The target is a crAss001_48 related protein from Burkholderia: MTVANRPDYQQRVIDEREQLAERLVSLERFVASQKFMELHRCDRFLLSAQLGAMKQYEQLLQERIWRFE

The starting antibody Fv, numbered sequentially along each chain, is: VH: QVQLVQSGAEVKKPGASVKVSCKASGYTFTRYFMQWVRQAPGQGLEWMGEIYPSNGLTEYTENFKDRVTMTRDTSTSTVYMELSSLRSEDTAVYYCARLNTSKGISLGFDVWGQGTLVTVSS VL: DIQMTQSPSSLSASVGDRVTITCGASENLLDFVNWYQQKPGKAPKLLIYGASSLADGVPSRFSGSGSGTDFTLTISSLQPEDFATYYCQNDHDSPVTFGQGTKVEIK

Co-folded model of the target and the binder:
């Protein structure tokens, strides 16, 4: 069994995707909650846009990680 | 003094486009959603959509989404609303209005432009 | 889309009368309802925000109440300058929608 010789930047990308995925789960849970519906429509609009941007970012990180394999 | 000043009245033929400007002053332009509302002669108020000037994100009603484009220029504190493929039923006064917020609380459309009459006639 | 239904569509009243305008929403808006006054040839003016809060510079004879689906604008003692059309507004859901308006005529 050889010790993996992964460049540091590749591990940082992997770690970033994992952290982002956890934040995505939390935000999706909040957006589905009653507390979200108590926000003004403009705040809900911006949070929904934020969720979309985070999903795109997570997808791109995953595509980069696949290239490490 | 918080103020919204709109461009002047326009007369257009069916099928043309119109672009109405709304220049803001007296507040931090990028921190407040800007609304567009129109009012046909003798009719009530119809919301068309909004733009967030900080990032340019927009939301339009279904009735207008295929014909309206809202943009902004942060260097001049100005928003624009362009309506294409004009029809006679688009004859209306077009208003811009600021949605006010303070400490996360909505305070309504507290400042309105003076209105821009757009007349569409053949 | 949220429908906002005002009642009455128009009314005539004397100076000094108490005037009540109601607005019914097709869905629960919490308190995200605003009221506007519009005089002929002018832009709307915000009167009430958040169902019941008086906007800056608005005379205290104006008040708002309600939550959920039923909202009321009251003018406690009608003045000659209150001749105008009044609109309620859904500010909870997109698209933002307005009531059809209530025209208040003096006399």
């Amino acid at each position: 069994m050889t010790v993996a010789n992964r460049p540091d930047y590749q591990q940082r990308v992997i770690d970033e995707r994992e952290q982002l995925a956890e934040r995505l789960v939390s935000l999706e849970r909040f957006v589905a909650s009653q507390k979200f519906m108590e926000l003004h429509r403009c705040d809900r609009f911006l949070l929904s846009a934020q969720l979309g941007a985070m999903k795109q970012y997570e997808q791109l990180l995953q595509e980069r990680i696949w290239r490490f394999e | 003094q918080v103020q919204l000043v709109q461009s002047g009245a326009e007369v257009k033929k069916p099928g043309a486009s119109v672009k109405v400007s709304c220049k803001a002053s007296g507040y931090t332009f990028t921190r407040y959603f800007m609304q567009w509302v129109r009012q046909a002669p003798g009719q009530g108020l119809e919301w068309m959509g909004e733009i967030y000037p900080s990032n340019g994100l927009t939301e339009y009603t279904e009735n207008f989404k295929d014909r309206v484009t809202m943009t902004r220029d942060t260097s001049t504190s100005t928003v624009y609303m362009e309506l294409s493929s004009l029809r006679s039923e688009d004859t209306a006064v077009y208003y811009c209005a600021r949605l006010n917020t303070s400490k996360g609380i909505s305070l309504g459309f507290d400042v309105w432009g003076q209105g821009t009459l757009v007349t569409v006639s053949s | 889309d949220i429908q906002m239904t005002q009642s009455p569509s128009s009314l005539s009243a004397s100076v000094g009368d108490r005037v009540t305008i109601t607005c019914g929403a097709s869905e629960n808006l919490l308190d995200f309802v605003n009221w506007y006054q519009q005089k002929p040839g002018k832009a709307p003016k915000l009167l009430i925000y958040g169902a019941s809060s008086l906007a800056d510079g608005v005379p205290s004879r104006f008040s708002g109440s309600g939550s959920g689906t039923d909202f009321t604008l009251t003018i406690s003692s009608l003045q000659p300058e209150d001749f105008a059309t009044y609109y309620c507004q859904n500010d909870h859901d997109s698209p933002v929608t307005f009531g059809q308006g209530t025209k208040v005529e003096i006399k």

All structures and binding changes here are computed predictions, not laboratory measurements.

Problem 1. VH S102 has no steady target contact, while VL H92 hydrogen-bonds to target M37 and R44. Does binding survive VH S102Y + VL H92Y intact?

Solution. Yes, and it is predicted to improve, so this variant becomes the reference, the design that later swaps build on. VL Y92 keeps both bonds and also rests against target R44, while VH Y102 makes no lasting contact. The added packing may explain the gain, though this trial cannot separate the swaps.

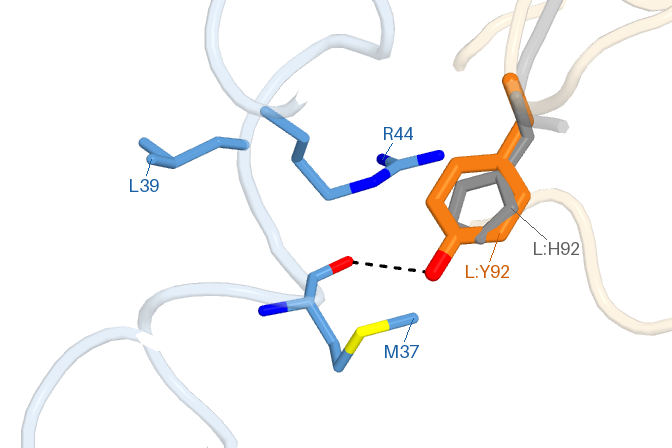
VL H92Y beside target M37, L39 and R44, with the old side chain gray, the new one orange and the target blue. Throughout, dashed lines are the polar contacts of just the one model drawn; some don't hold up in repeat predictions, and the text doesn't count them.

Problem 2. VH F33 lies against target C42, F45 and L46, and VH L99 against C42. VL D91 hydrogen-bonds to target H40 and salt-bridges R41. Is VH F33W + VH L99Q + VL D91R a gain, a loss or neutral?

Solution. A large predicted loss, with no reliable binding pose. Placing arginine beside target R41 plausibly turns attraction into repulsion, but any of the swaps could contribute.

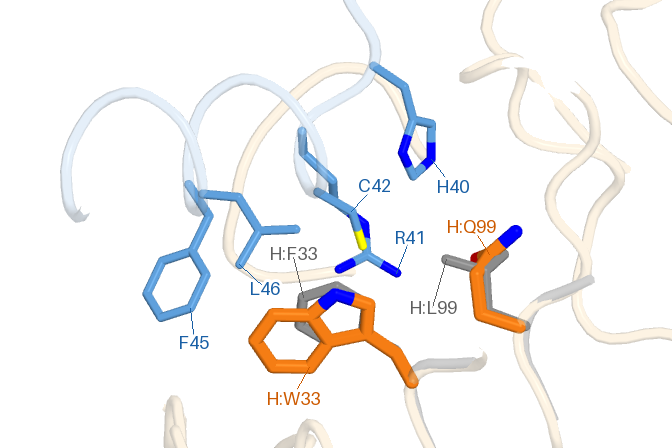
VH F33W + VH L99Q overlaid on the reference pose, with target H40, R41, C42, F45 and L46.

Problem 3. VH F33 covers target C42, F45 and L46, VH N55 has no regular partner, and VH S106 hydrogen-bonds to target H40. Would VH F33Y + VH N55R + VH S106N be a gain or a loss?

Solution. A predicted loss, in a different pose. VH Y33 now meets target M37 and R44, VH R55 salt-bridges E38, and VH N106 touches F45. These contacts apparently fail to make up for the old arrangement.

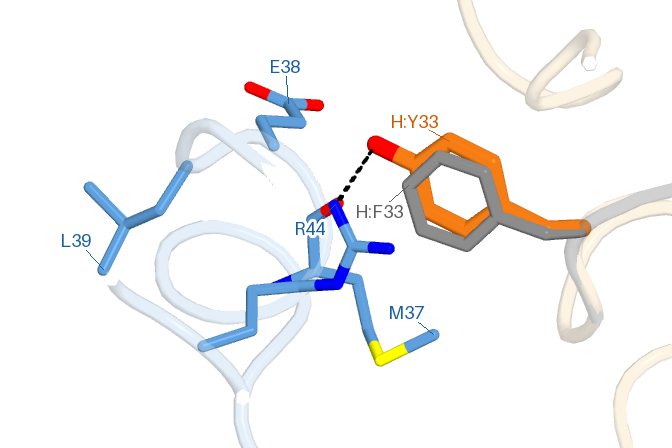
VH F33Y with target M37, E38, L39 and R44, the old binder overlaid on the new pose.

Problem 4. VL F32 sits against target L39 and H40. Does binding survive VL F32Y intact?

Solution. Yes, predicted binding is about the same, and the reference stays. The tyrosine adds hydrogen bonds to the backbone of target E38 and H40, but VH S106 loses its bond to H40, perhaps offsetting them.

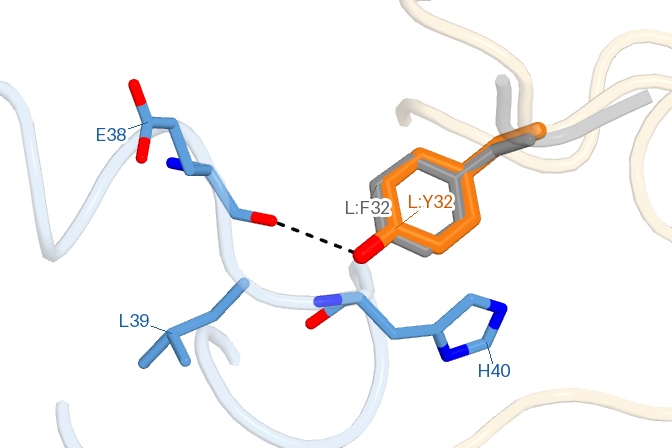
VL F32Y beside target E38, L39 and H40.

Problem 5. VH F33 contacts the hydrophobic patch of target C42, F45 and L46. Which label fits VH F33W alone: gain, loss or neutral?

Solution. Loss, and the predicted drop is large. No dependable pose emerges. Tryptophan is also hydrophobic, so its bulk is the likely trouble against this helix.

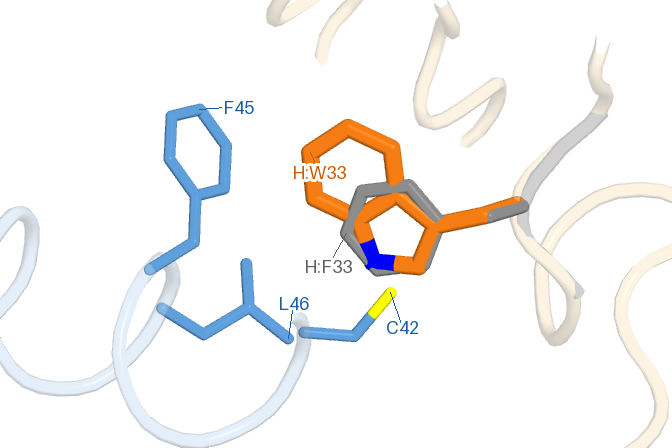
VH F33W overlaid on the reference pose, with target C42, F45 and L46.

Problem 6. VH L99, in CDR-H3, touches target C42. Would VH L99V be a gain or a loss?

Solution. A large predicted loss, and the antibody cannot be placed with confidence. Valine is shorter and branches nearer the backbone, so it may leave a gap or distort the loop.

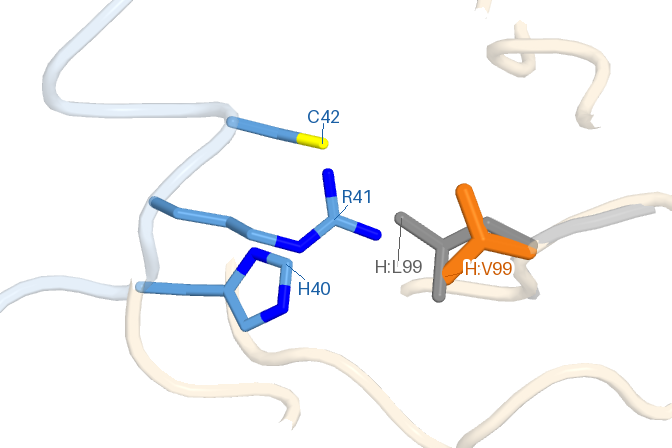
VH L99V overlaid on the reference pose, with target H40, R41 and C42.

Problem 7. VL F32 contacts target L39 and H40, while VL Y92 bonds to M37 and R44 and rests against R44. Does binding survive VL F32Y + VL Y92H intact?

Solution. No, it is predicted to weaken. VL Y32 again bonds to the target backbone, and VL H92 keeps its hydrogen bonds but loses the packing. Since VL F32Y alone is neutral, the tyrosine ring against target R44 probably matters.

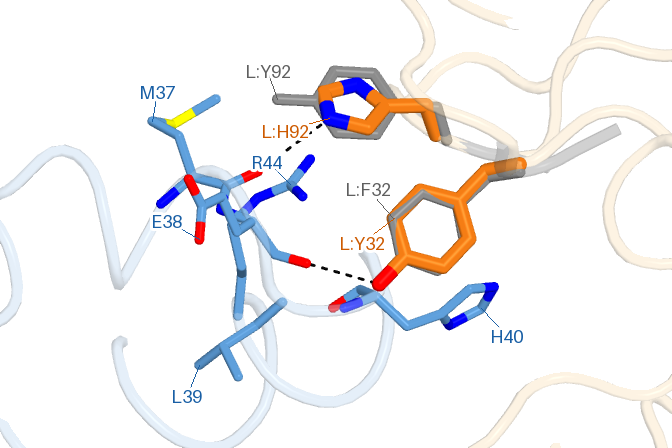
VL F32Y + VL Y92H beside target M37, E38, L39, H40 and R44.

Problem 8. VH N55, in CDR-H2, makes no lasting target contact. Is VH N55V a gain, a loss or neutral?

Solution. A predicted gain, and this variant becomes the reference. The valine has no steady partner either, so the contacts do not explain the improvement.

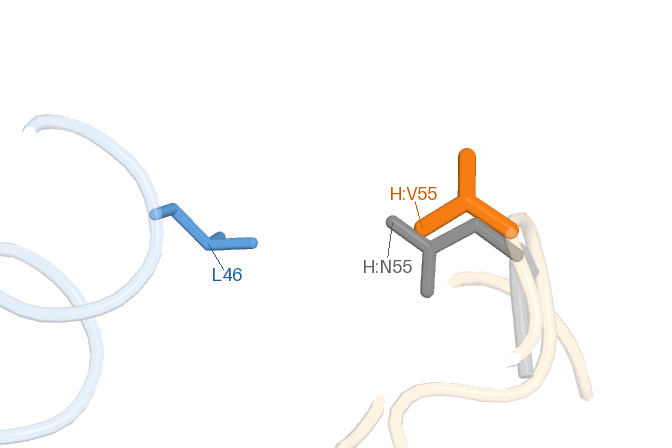
VH N55V shown with target L46.

Problem 9. VH F33 covers target C42, F45 and L46, VH N100 has no regular partner, and VL D93 salt-bridges target R44. Would VH F33V + VH N100A + VL D93F be a gain or a loss?

Solution. A predicted gain, and all three swaps enter the reference. VH V33 only grazes target C42, VL F93 brushes R41 and R44, and VH A100 stays unengaged. However, VH Y52 now reaches target C42 and F45, and VL F32 reaches E38. The smaller valine may let the helix settle against VH Y52, though no swap is isolated here.

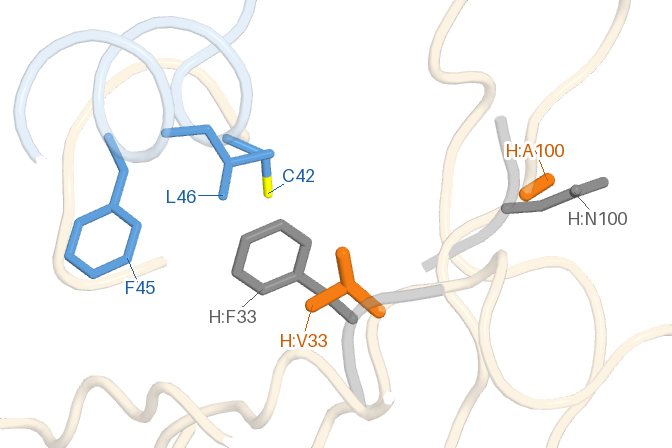
VH F33V + VH N100A shown with target C42, F45 and L46.

Problem 10. VH Y52 covers target C42, F45 and L46, VL F32 meets E38, L39 and H40, and VL Y92 holds M37 and R44. Does binding survive VH Y52P + VL F32N + VL Y92W intact?

Solution. No, predicted binding weakens sharply, leaving no trustworthy pose. Removing two aromatic rings and enlarging another probably disrupts much of the packing, though the blame cannot be divided.

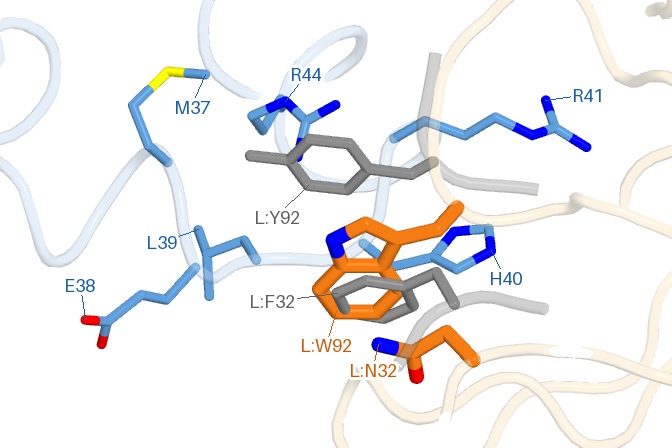
VL Y92W + VL F32N beside target M37, E38, L39, H40, R41 and R44.

Problem 11. VH V33 grazes target C42, VH Y52 covers the hydrophobic patch, and VH L99 now leans on target H40. Which label fits VH V33L + VH Y52S + VH L99G: gain, loss or neutral?

Solution. Loss, by a wide predicted margin. VH L33 reaches target C42 and L46, but VH S52 and VH G99 lose contact. The leucine seemingly cannot replace two larger side chains.

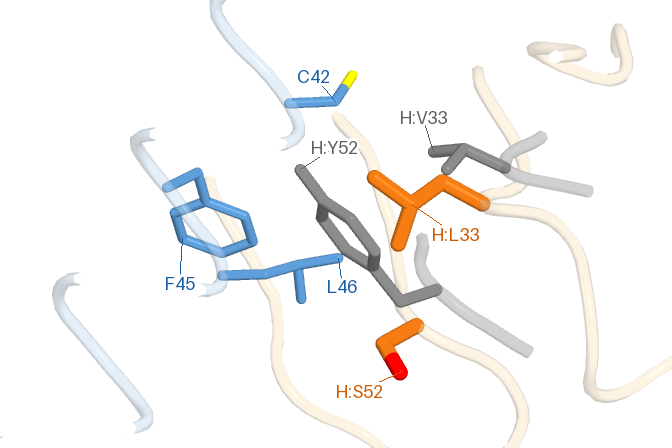
VH Y52S + VH V33L beside target C42, F45 and L46.

Problem 12. VL F93 brushes target R41 and R44. Would VL F93D be a gain or a loss?

Solution. Neither one, as modelled, so the reference stays. The salt bridge to target R44 returns, perhaps only repaying the cost of removing water from the charges. This suggests the gain in trial 9 comes from one or both VH swaps.

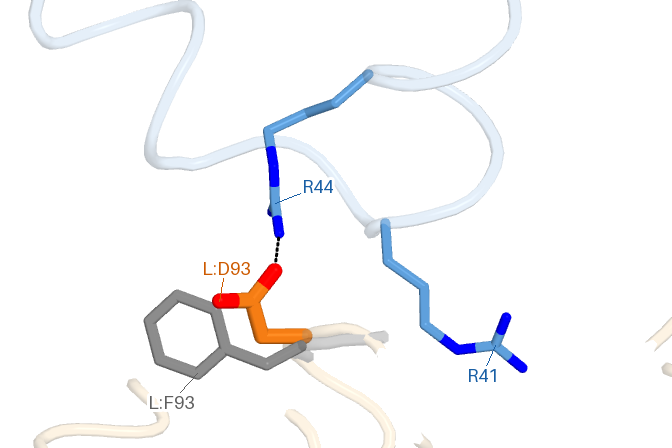
VL F93D beside target R41 and R44.

Problem 13. VH E59 rests against target F45, and VL F93 skims R41 and R44. Does binding survive VH E59T + VL F93L intact?

Solution. Yes, it is predicted to stay about level, and neither swap is kept. Both new residues touch the same partners only lightly, suggesting tolerant positions.

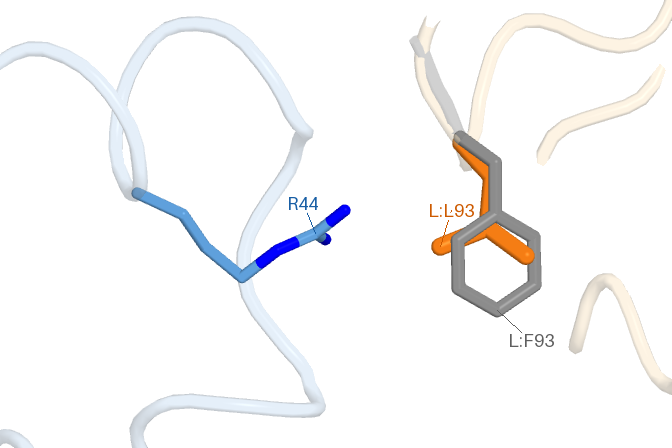
VL F93L beside target R44.

Problem 14. VH S54, in CDR-H2, has no steady target partner. Is VH S54G a gain, a loss or neutral?

Solution. Neutral in the prediction, and the reference stands. The glycine stays clear of the target, while VH V33 settles against target C42. The serine side chain appears dispensable.

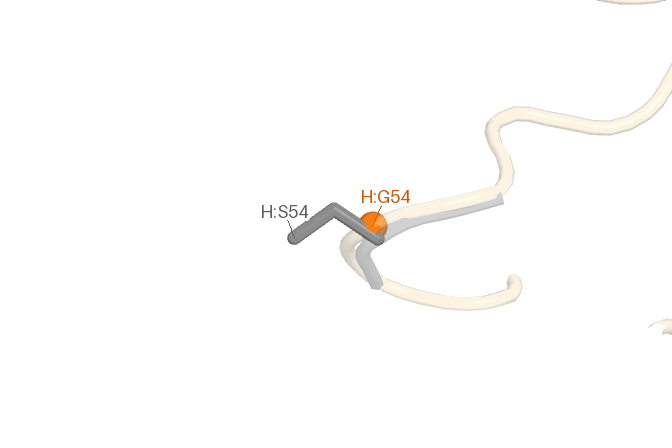
VH S54G, with no target residue near enough to draw.

Problem 15. VH F109 lightly touches target R41, and VL L30 grazes M37 and E38. Would VH F109G + VL L30D be a gain or a loss?

Solution. A predicted loss. Both positions lose their light contacts. Glycine may deprive CDR-H3 of support, or aspartate may be repelled by target E38.

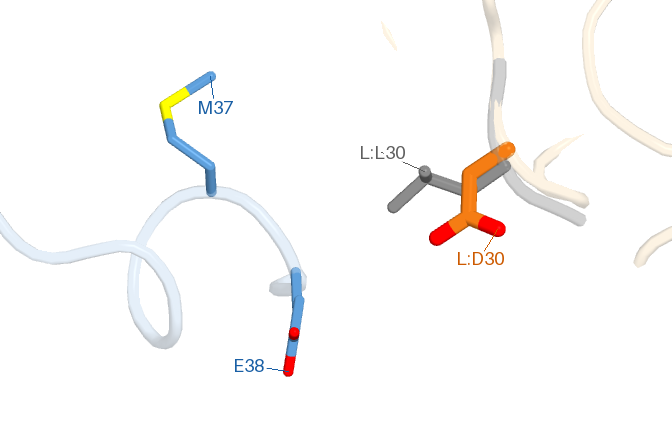
VL L30D shown with target M37 and E38.

Problem 16. VH Y52 covers target C42, F45 and L46, and VH S106 sits against H40. Does binding survive VH Y52G + VH S106N intact?

Solution. No, it is predicted to weaken greatly. VH N106 adds a hydrogen bond to target H40, but VH G52 leaves the patch and VL F32 loses target E38. The missing ring is the likelier cause, although VH S106N is never tried alone.

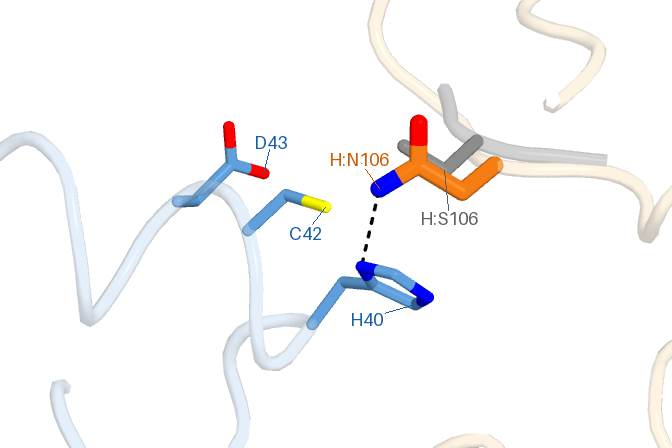
VH S106N beside target H40, C42 and D43.

Problem 17. VH L57 touches target F45, VL D91 holds H40 and R41, and VL Y92 engages M37 and R44. Which label fits VH L57V + VL D91T + VL Y92S: gain, loss or neutral?

Solution. Loss, predicted to be large, with no convincing pose. Threonine cannot salt-bridge target R41 and serine has no ring to lay against R44, so both may contribute, as may the shorter valine.

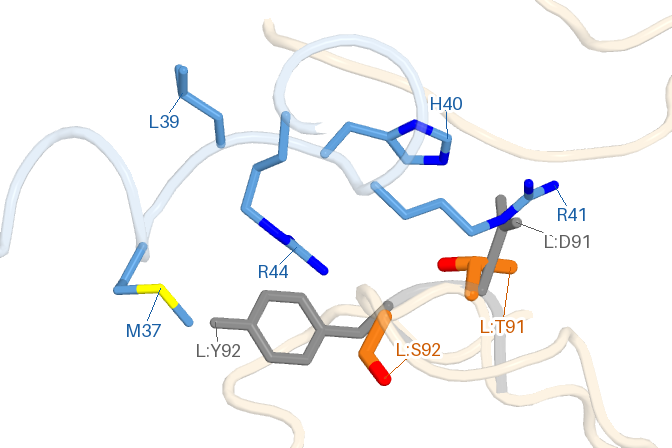
VL Y92S + VL D91T overlaid on the reference pose, with target M37, L39, H40, R41 and R44.

The best design is the reference from trial 9, predicted to bind far better than the start. It carries VH F33V + VH N55V + VH N100A + VH S102Y + VL H92Y + VL D93F: VH: QVQLVQSGAEVKKPGASVKVSCKASGYTFTRYVMQWVRQAPGQGLEWMGEIYPSVGLTEYTENFKDRVTMTRDTSTSTVYMELSSLRSEDTAVYYCARLATYKGISLGFDVWGQGTLVTVSS VL: DIQMTQSPSSLSASVGDRVTITCGASENLLDFVNWYQQKPGKAPKLLIYGASSLADGVPSRFSGSGSGTDFTLTISSLQPEDFATYYCQNDYFSPVTFGQGTKVEIK

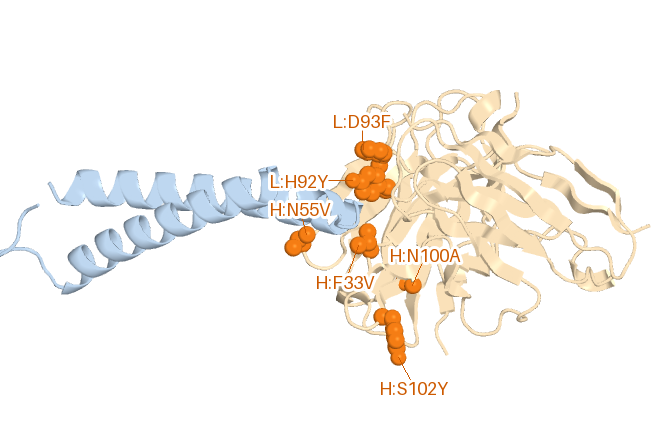
The final complex, with the target pale blue, the binder pale orange and the side chains changed from the start as orange spheres.

The predictions favor hydrophobic cover for target C42, F45 and L46, supplied by an aromatic VH Y52, with VH L57 alongside on F45. They favor acidic partners for target R41, namely VH E50 and VL D91, though neither is tested alone. Target H40 is enclosed by VL D91, VL F32, VH S106 and VH L99, while target R44 suits tyrosine at VL 92. Valine is favored at VH 55, as is the pairing of VH V33 with VH A100.

The predictions argue against tryptophan at VH 33 and shortening VH L99 and, from combined swaps only, against removing the VH Y52 ring or the VL D91 charge. VL 93, VH 54 and VH 59 tolerate the swaps tried, and an extra hydrogen bond or salt bridge need not improve predicted binding.